Designing a minibinder against ribonuclease H

A tryptophan, with its broad, flat indole ring, was the most distinctive residue at the site we examined. It sat in a β-strand of our target, ribonuclease H from Alphaproteobacteria, an enzyme that cuts the RNA of RNA–DNA hybrids.

The target sequence was: MEEYVIYTDGACLGNPGPGGWAAVIIQRGTNEKIISGREADSTNNKMELLAVIKALESFEQKGKRVTVYTDSTYVYKGITAWIESWMKNKWRNSSGGAVKNKEMWVRLHGIAAAHTVRWLWVKAHNGDHYNEIVDRVARKEAASFTNCEPE

The starting binder, 64 residues long, was: DEDAEEARRYEEQFDALIEAAEELVKELEELDDDVEYYVVIEYDYNKKKFKLSIKRRRKKKKRR

The predicted pose of the binder on its target:
């Protein structure tokens, strides 16, 4: 039985381009918390990863039972299938170079291991209240760069 | 190369599952404007198989 449910989303205006991420963290029937951030030069996949990382890192204590909903096939395939292979191959791709976003994947793997995480993939833009919130917040964060005036 | 082919089959199966479920959802939602469906996929590590769920929810009306 999970203690927390997390919804995440990432957005990017261009690829690469201004990025935003958001997560809603819901403690069963009591509290919800929204966190978000932005990055001036990013990608959609990077923002999707960062949203999950930041959500899991937001817990003050380890050992939480968490269900994470993501609409990113990149995140989902990575954590359910690719990461085991990458760890066995010392994080090298077939060309001998480093796996893309390796540092973020190592970070995600480490923080996820500190908890008990159930990973669910869901369709993007599914009308769910929380999924709409994270989508809107992530897009707003990314858009904030285009509205900034030179200082 | 056996590992590369196996990984490709895994990804093809996952992608095909998503596409088929999303097409079904689109058709179901066109039949009834008051209903939404979600595709939810979970990997069952014990059985080493994907578990697919399609969940149904009534839409709430928008407020103006």
């Amino acid at each position: 039985m999970e203690e927390y449910v997390i919804y995440t989303d990432g957005a990017c205006l261009g690829n690469p381009g201004p990025g935003g991420w958001a997560a809603v963290i819901i403690q069963r029937g009591t509290n919800e918390k929204i966190i978000s951030g932005r990055e001036a030069d990013s990608t959609n996949n990077k923002m999707e990863l960062l949203a999950v990382i930041k959500a899991l890192e937001s817990f003050e204590q380890k050992g939480k039972r968490v269900t994470v909903y993501t609409d990113s096939t990149y995140v989902y395939k990575g954590i359910t299938a690719w990461i085991e292979s990458w760890m066995k191959n010392k994080w090298r791709n077939s060309s001998g170079g480093a796996v893309k976003n390796k540092e973020m994947w190592v970070r995600l793997h480490g923080i996820a291991a500190a908890h008990t995480v159930r990973w669910l993939w869901v369709k993007a833009h599914n009308g769910d209240h929380y999924n709409e919130i994270v989508d809107r917040v992530a897009r707003k964060e990314a858009a904030s760069f285009t509205n900034c005036e030179p200082e | 190369d056996e590992d590369a082919e196996e990984a490709r089959r895994y990804e093809e199966q996952f992608d095909a599952l998503i596409e088929a479920a999303e097409e079904l959802v689109k058709e179901l939602e066109e039949l009834d404007d008051d209903v939404e469906y979600y595709v939810v996929i979970e990997y069952d590590y014990n059985k080493k198989k994907f578990k697919l769920s399609i969940k149904r929810r009534r839409k709430k009306k928008k407020r103006r």

That tryptophan was the target's W121, and the site also took in a helical stretch carrying Y76, K77 and W82. All structures and outcomes here were computed, so each statement about binding is a prediction from a modeled interface, never a measurement. Each mutant was built on the running best and compared with it. We began with a design that the model could not place on the target with confidence.

1. The first mutant combined F14E and D15N in the binder's helix with E36Y in its first strand. It ranked lower. Neither it nor the starting design had a reliable pose, so there were no contacts to compare. Trading an aromatic ring for a charge was a drastic step, but any of the three changes could have been responsible.

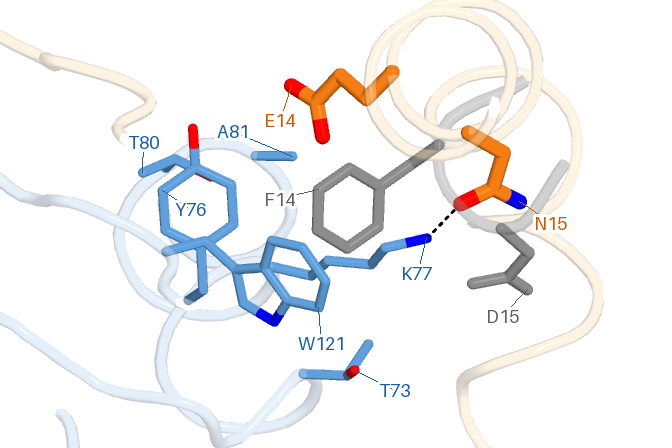
F14E and D15N near the target's T73, Y76, K77 and W121, with old side chains in gray, new ones in orange and target residues in blue. Here and below, any dashes link polar atoms that lie close in one sampled model; only those that persist from model to model count as bonds in the text.

2. I41N put a small polar amide in place of a branched hydrocarbon in the first strand. Predicted binding was essentially unchanged, and the starting design stayed. With the placement uncertain both before and after, this said little about what the position preferred.

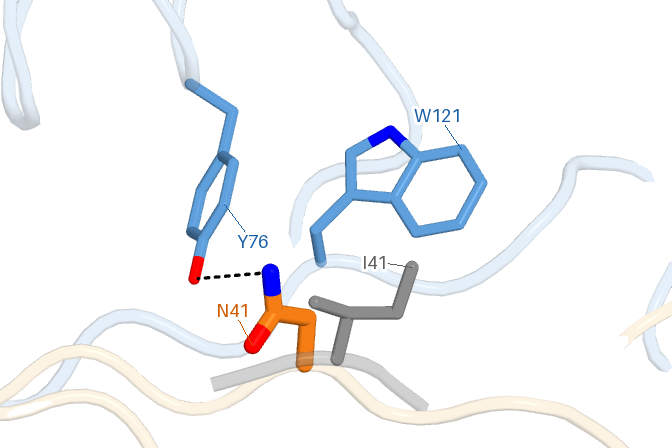
I41N, shown with the target's Y76 and W121.

3. Next came F14V in the helix, I41M in the strand and Y45F in the loop beyond it. By the model, this mutant was less likely to bind. All three new side chains were hydrophobic, though valine was much smaller than the ring it replaced. The pose remained unsettled, leaving no contacts to explain the drop.

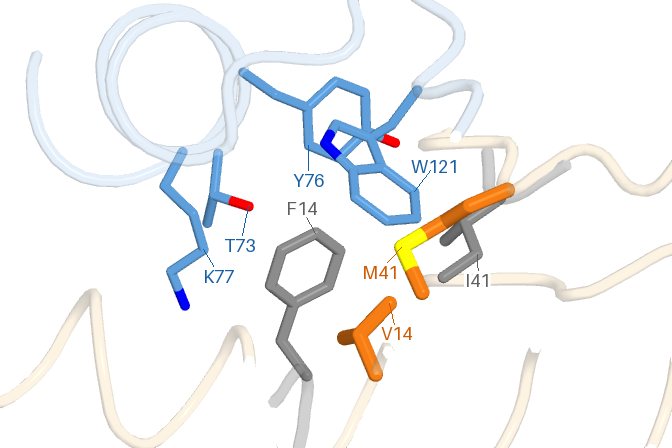
I41M and F14V beside the target's T73, Y76, K77 and W121.

4. With E11W in the helix and Y38Q and V39W in the strand, predicted affinity fell. Tryptophan offers a great deal of surface to bury, yet adding it at both positions brought no dependable pose, and the three effects could not be separated.

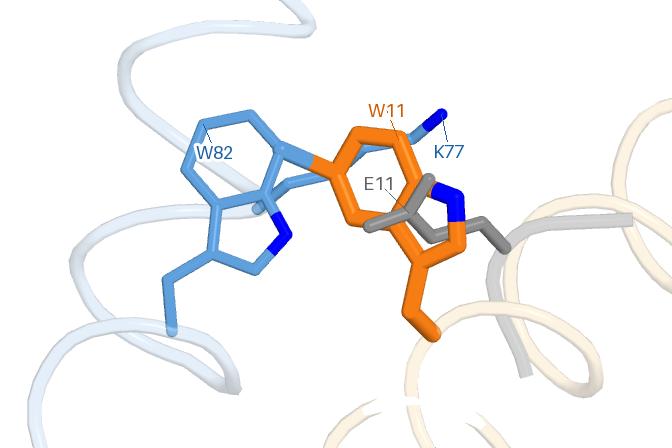
E11W with the target's K77 and W82.

5. F14N, V39L and E42Y were tried together, and predicted binding was weaker. The helix lost an aromatic ring, while the strand gained one and gave up a negative charge. Again the model found no convincing placement, so the cause stayed open.

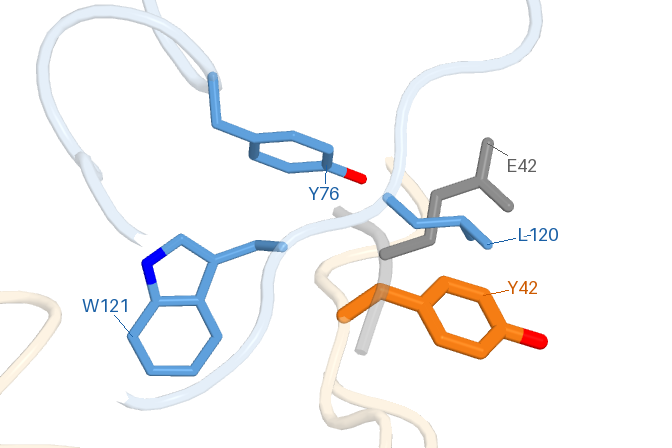
E42Y near the target's Y76, L120 and W121, with the old binder laid onto the new pose.

6. This mutant carried D15Y and I18L in the helix and Y43N in the strand. It ranked below the starting design. Here the helix gained a ring and the strand lost one, but without a trustworthy pose we could not tie either to the result.

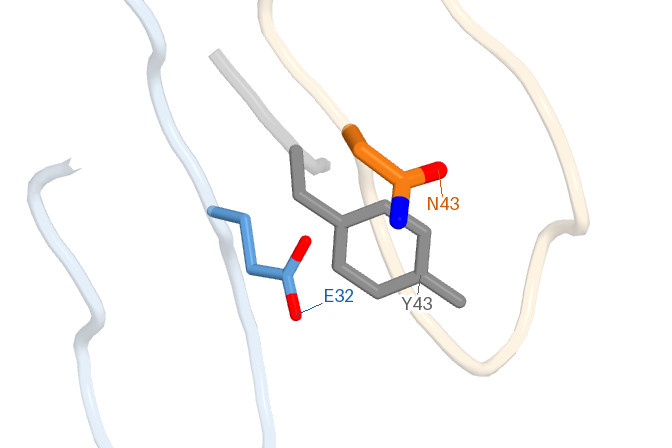
Y43N and the target's E32, with the old binder laid onto the new pose.

7. E42Q removed a charge from the first strand while keeping nearly the same shape. The ranking hardly moved, and the change was not kept. Since neither version docked convincingly, the charge's value in a formed interface went untested.

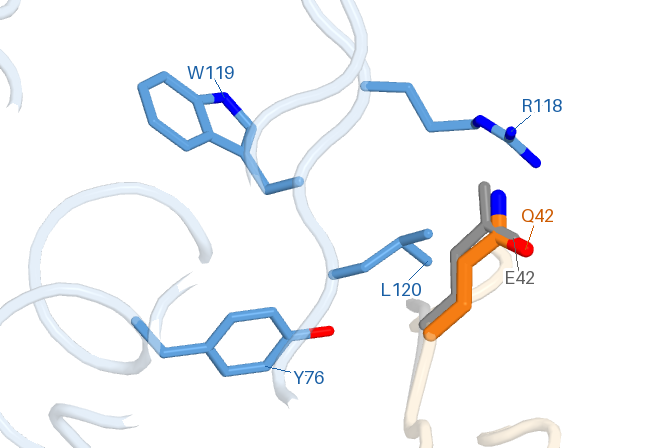
E42Q alongside the target's Y76, R118, W119 and L120.

8. Y43D, alone, swapped a large aromatic side chain near the end of that strand for a short acid. Predicted affinity fell. No reliable contacts were available, but aspartate is poorly suited to β-strands and costly to bury, and either drawback might have mattered.

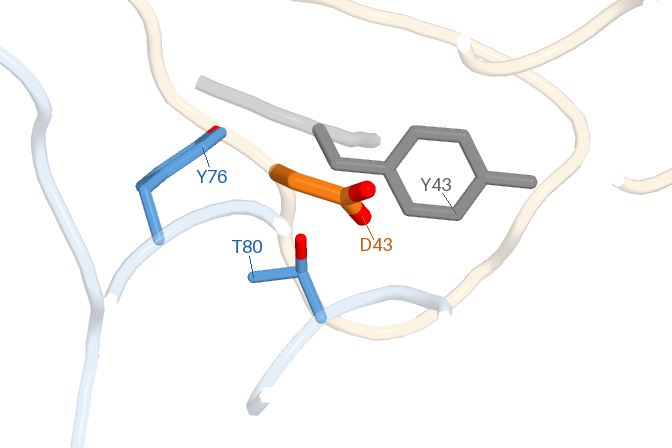
Y43D with the target's Y76 and T80.

9. F14L replaced the ring in the helix with a branched aliphatic side chain. Predicted binding was stronger, and this became the running best. For the first time the binder took a confident pose, with L14 resting against the target's Y76 and K77. Leucine plausibly suited the tyrosine ring and the hydrocarbon stem of the lysine, although we could not see why phenylalanine had fared worse in this background.

We could now read the rest of the interface. The binder's L14 lay on the target's helix, while its first strand paired with the target's strand, with backbone hydrogen bonds from binder I41 to target W121 and from binder V39 to target K123.

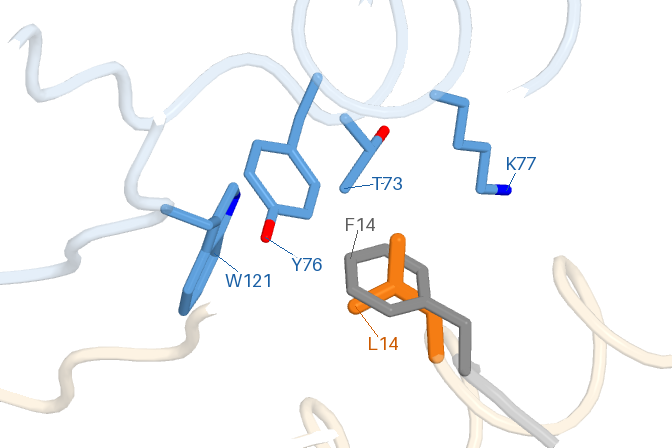
F14L among the target's T73, Y76, K77 and W121.

10. D3L, E6D and L14F all lay in the binder's helix. Together they made it less likely to bind, by the model, and the confident pose disappeared. Beforehand, D3 had formed a salt bridge with the target's K88, L14 had lain against the target's Y76 and K77, and E6 had made no lasting contact. Undoing the previous gain was a natural suspect, but it was not tested alone here.

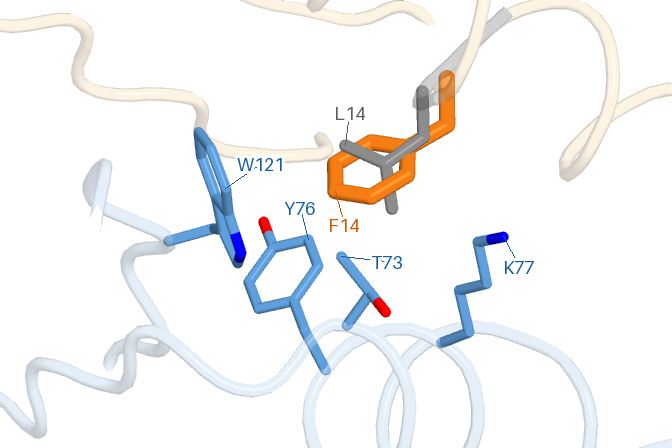
L14F with the target's T73, Y76, K77 and W121.

11. E11R, E36R and E42S removed three glutamates, reversing the charge of two. Predicted affinity fell sharply, and the model could no longer place the binder. E11 had touched the target's K77 and hydrogen-bonded to its W82. E36 had met the target's G127 and the backbone of H129, and E42 had formed a salt bridge with the target's R118. With lysine and arginine on the opposing surface, a much more positive binder was probably a poor match, though no single change could be blamed.

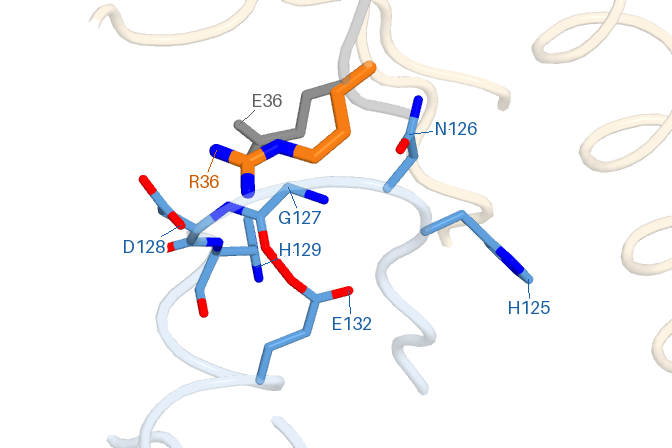
E36R near the target's loop residues N126, G127 and D128, with the mutant laid onto the earlier design's pose.

12. The next mutant joined L14F in the helix, D33P in the following loop and I41L in the strand. It ranked far higher and became the running best. Where L14 had touched the target's Y76 and K77, F14 reached T73, K77 and W121, spanning the target's helix and strand. L41 kept the backbone hydrogen bond and packing that I41 had made with the target's W121. Position 33 had no steady contact before or after, so proline may have acted by stiffening the loop.

Elsewhere, binder E11 gained a salt bridge to target K77, and binder R57 gained one to target D128, while binder V39 lost its packing on target W121. Phenylalanine at 14 had also been present in poorly ranked designs, so its worth seemed to depend on its surroundings. The gain belonged to the three changes as a set.

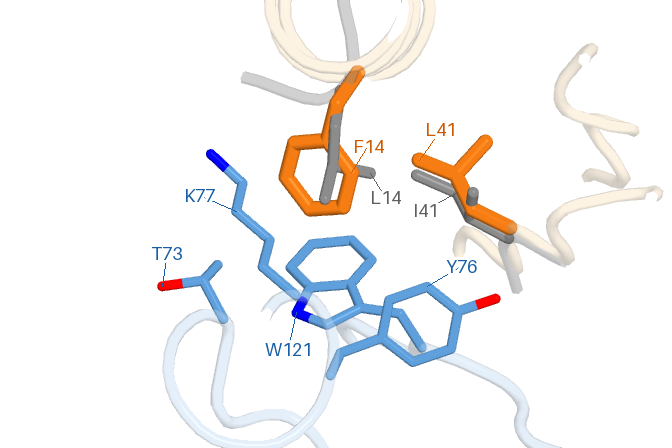
I41L and L14F next to the target's T73, Y76, K77 and W121.

13. Y37N, early in the first strand, left predicted affinity about where it was and was not carried forward. Y37 had made a backbone hydrogen bond with the target's H125, whereas N37 only grazed the target's loop from K123 to N126. Binder E22 also lost its hydrogen bond to target H125, and binder V40 picked up contact with target Y69. Either these shifts balanced out or the contacts with that loop counted for little.

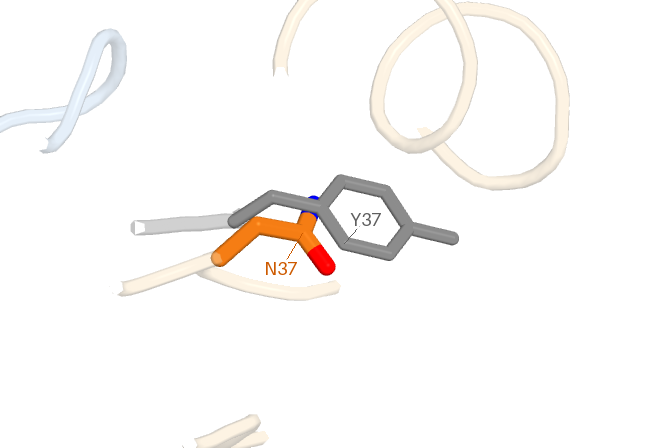
Y37N, with no target residue close enough to be drawn.

14. Y10H and E22D in the helix came with V39F in the strand. Predicted binding was weaker. Y10 had lain against the target's K77 and A81 and hydrogen-bonded to T80, but the smaller histidine retained only A81. D22 exchanged a hydrogen bond to the target's H125 for a salt bridge with K123. F39 leaned on the target's W121, without the backbone bond V39 had made to K123. Binder E11 also lost its salt bridge to target K77. A looser hold on the target's helix was a plausible cause, though an unproven one.

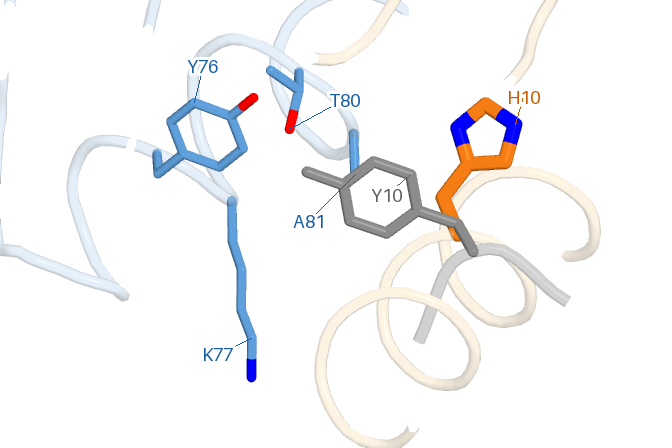
Y10H facing the target's Y76, K77, T80 and A81.

15. A7L lengthened a small side chain near the start of the helix. The mutant was about as likely to bind, by the model, and the running best stood. Alanine had made no steady contact, while leucine reached the target's W82. Hydrocarbon against indole is a reasonable pairing, but this new contact brought no clear benefit by itself.

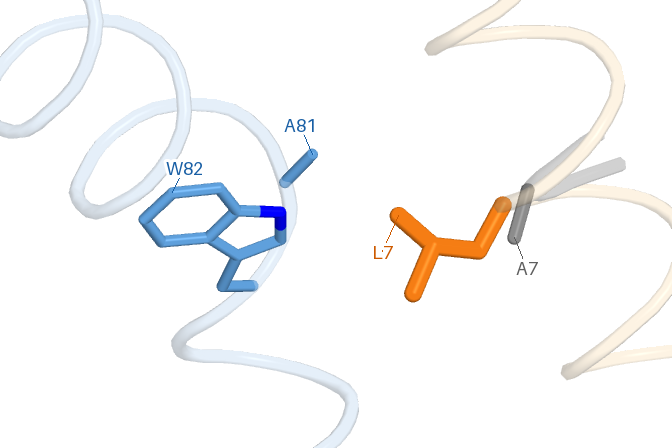
A7L with the target's A81 and W82.

16. F14N, E36W and F50W altered the helix and both strands. The mutant ranked far lower and had no dependable pose. F14 had been nestled among the target's T73, K77 and W121, F50 had rested on the target's Y76, and E36 had merely brushed the loop around the target's N126. A small amide was unlikely to replace a packed ring, and every mutant with a polar residue at 14 had ranked lower. Each had carried other changes, however, and here the added tryptophans might also have interfered.

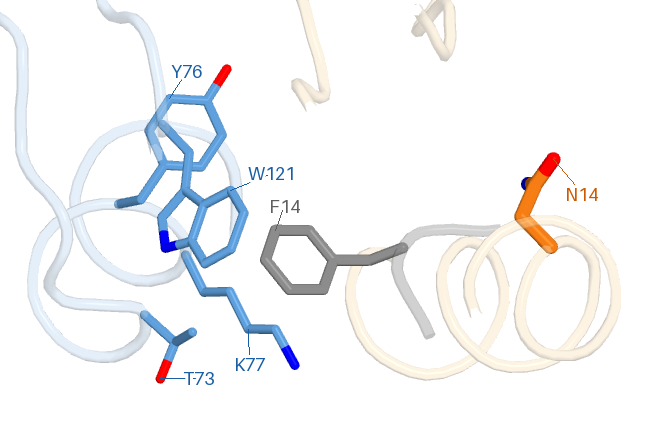
F14N among the target's T73, Y76, K77 and W121, with the mutant laid onto the earlier design's pose.

17. A7L and V39F were tried again, now with Y43W at the end of the first strand. Predicted affinity rose, giving a new running best. L7 again reached the target's W82. F39 packed against the target's W121, at the cost of valine's backbone bond to K123, and W43 preserved tyrosine's backbone hydrogen bond to the target's Y76. Binder R57 gained a bond to the backbone of target N126. The gain came even though binder E22, V25 and E29 let go of target H125 and binder K51 moved near the like-charged target R118.

Added hydrophobic surface may have outweighed those costs. Still, A7L had been neutral alone, V39F had appeared in a lower-ranked mutant, and Y43W was never isolated, so none earned individual credit.

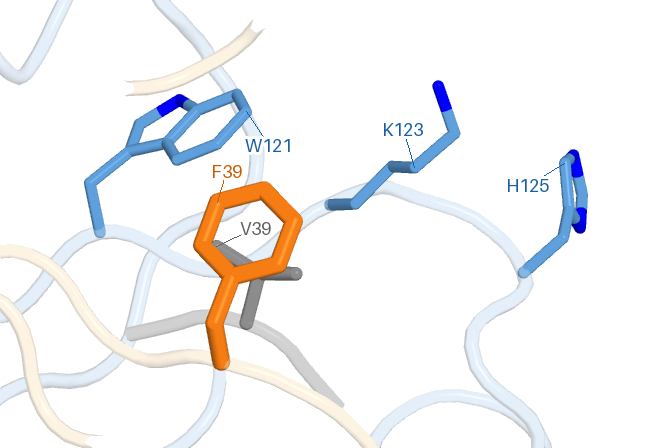
V39F beside the target's W121, K123 and H125.

18. With L7V in the helix, V40H in the first strand and F50I in the second, the binder was less likely to bind, by the model. The shorter V7 scarcely reached the target's W82, and I50 made only glancing contact with the target's Y76. H40 kept valine's target neighbors, Y69, L120 and V122, but set a polar ring on that hydrophobic patch. The salt bridges from binder D3 to target K88 and from binder E11 to target K77 were also lost. Thinner packing and fewer charge pairs could both have contributed.

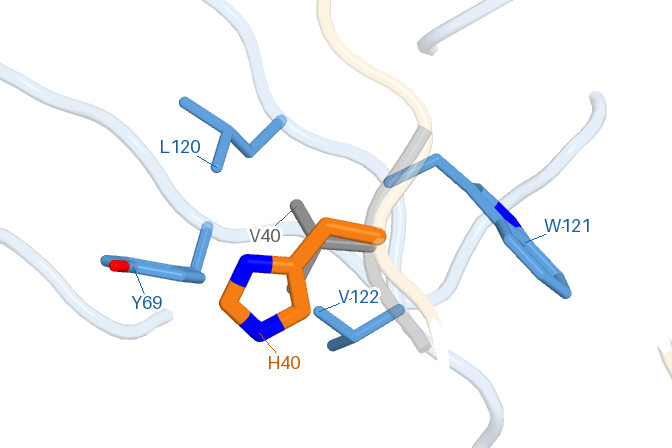
V40H against the target's Y69, L120, W121 and V122.

19. D3L, at the start of the helix, was now tested alone. Predicted binding stayed much the same, and the running best was retained. Aspartate's salt bridge with the target's K88 gave way to leucine packing against the target's E84, S85 and K88. An exposed salt bridge is often worth little, so modest packing may have been a fair exchange.

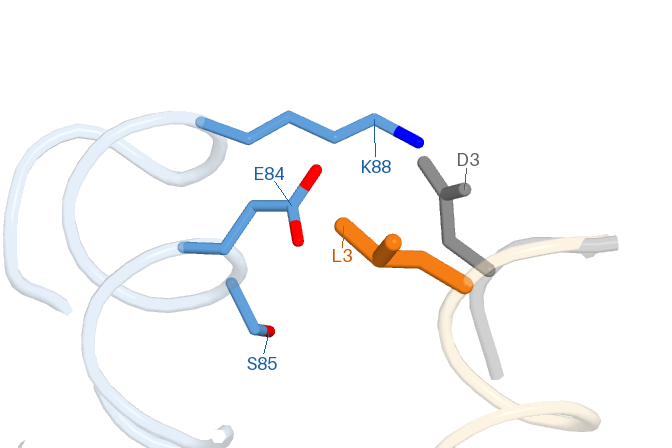
D3L near the target's E84, S85 and K88.

The best design overall was mutant 17, which ranked far above the start and had a confidently predicted interface. It differed from the start by A7L, D33P, V39F, I41L and Y43W.

Its sequence was: DEDAEELRRYEEQFDALIEAAEELVKELEELDPDVEYYFVLEWDYNKKKFKLSIKRRRKKKKRR

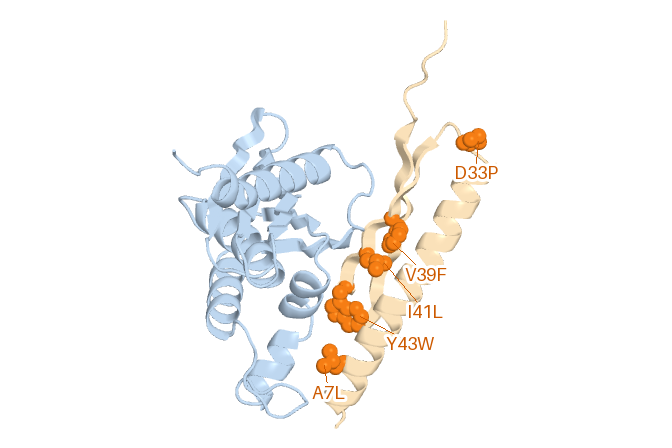
The whole final complex, with the target in pale blue, the binder in pale orange and the side chains that differ from the start as orange spheres.

So what did this target want? The predictions favored a binder that paired a strand with the target's strand and covered W121 with hydrophobic side chains, here F14, I18, F39 and L41. Binder position 14 called for a large hydrophobic residue, with leucine preferred in the starting background and phenylalanine present in the best design. Binder V40 suited the target's patch of Y69, L120 and V122. Along the target's helix, the favored design placed aromatics: Y10 by K77 and T80, F50 on Y76, and W43 bonded through the backbone to Y76.

Around that core, the predictions favored acids facing the target's positive charges, with binder E11 and D15 at K77, E22 at K123 and E42 at R118. Binder positions 3, 7 and 37 tolerated the single changes tried. The things to avoid, mostly inferred from combined changes, were small or polar residues at 14, shrinking the aromatics at 10, 43 and 50, a polar residue at 40, and stripping or reversing the acids that faced the target.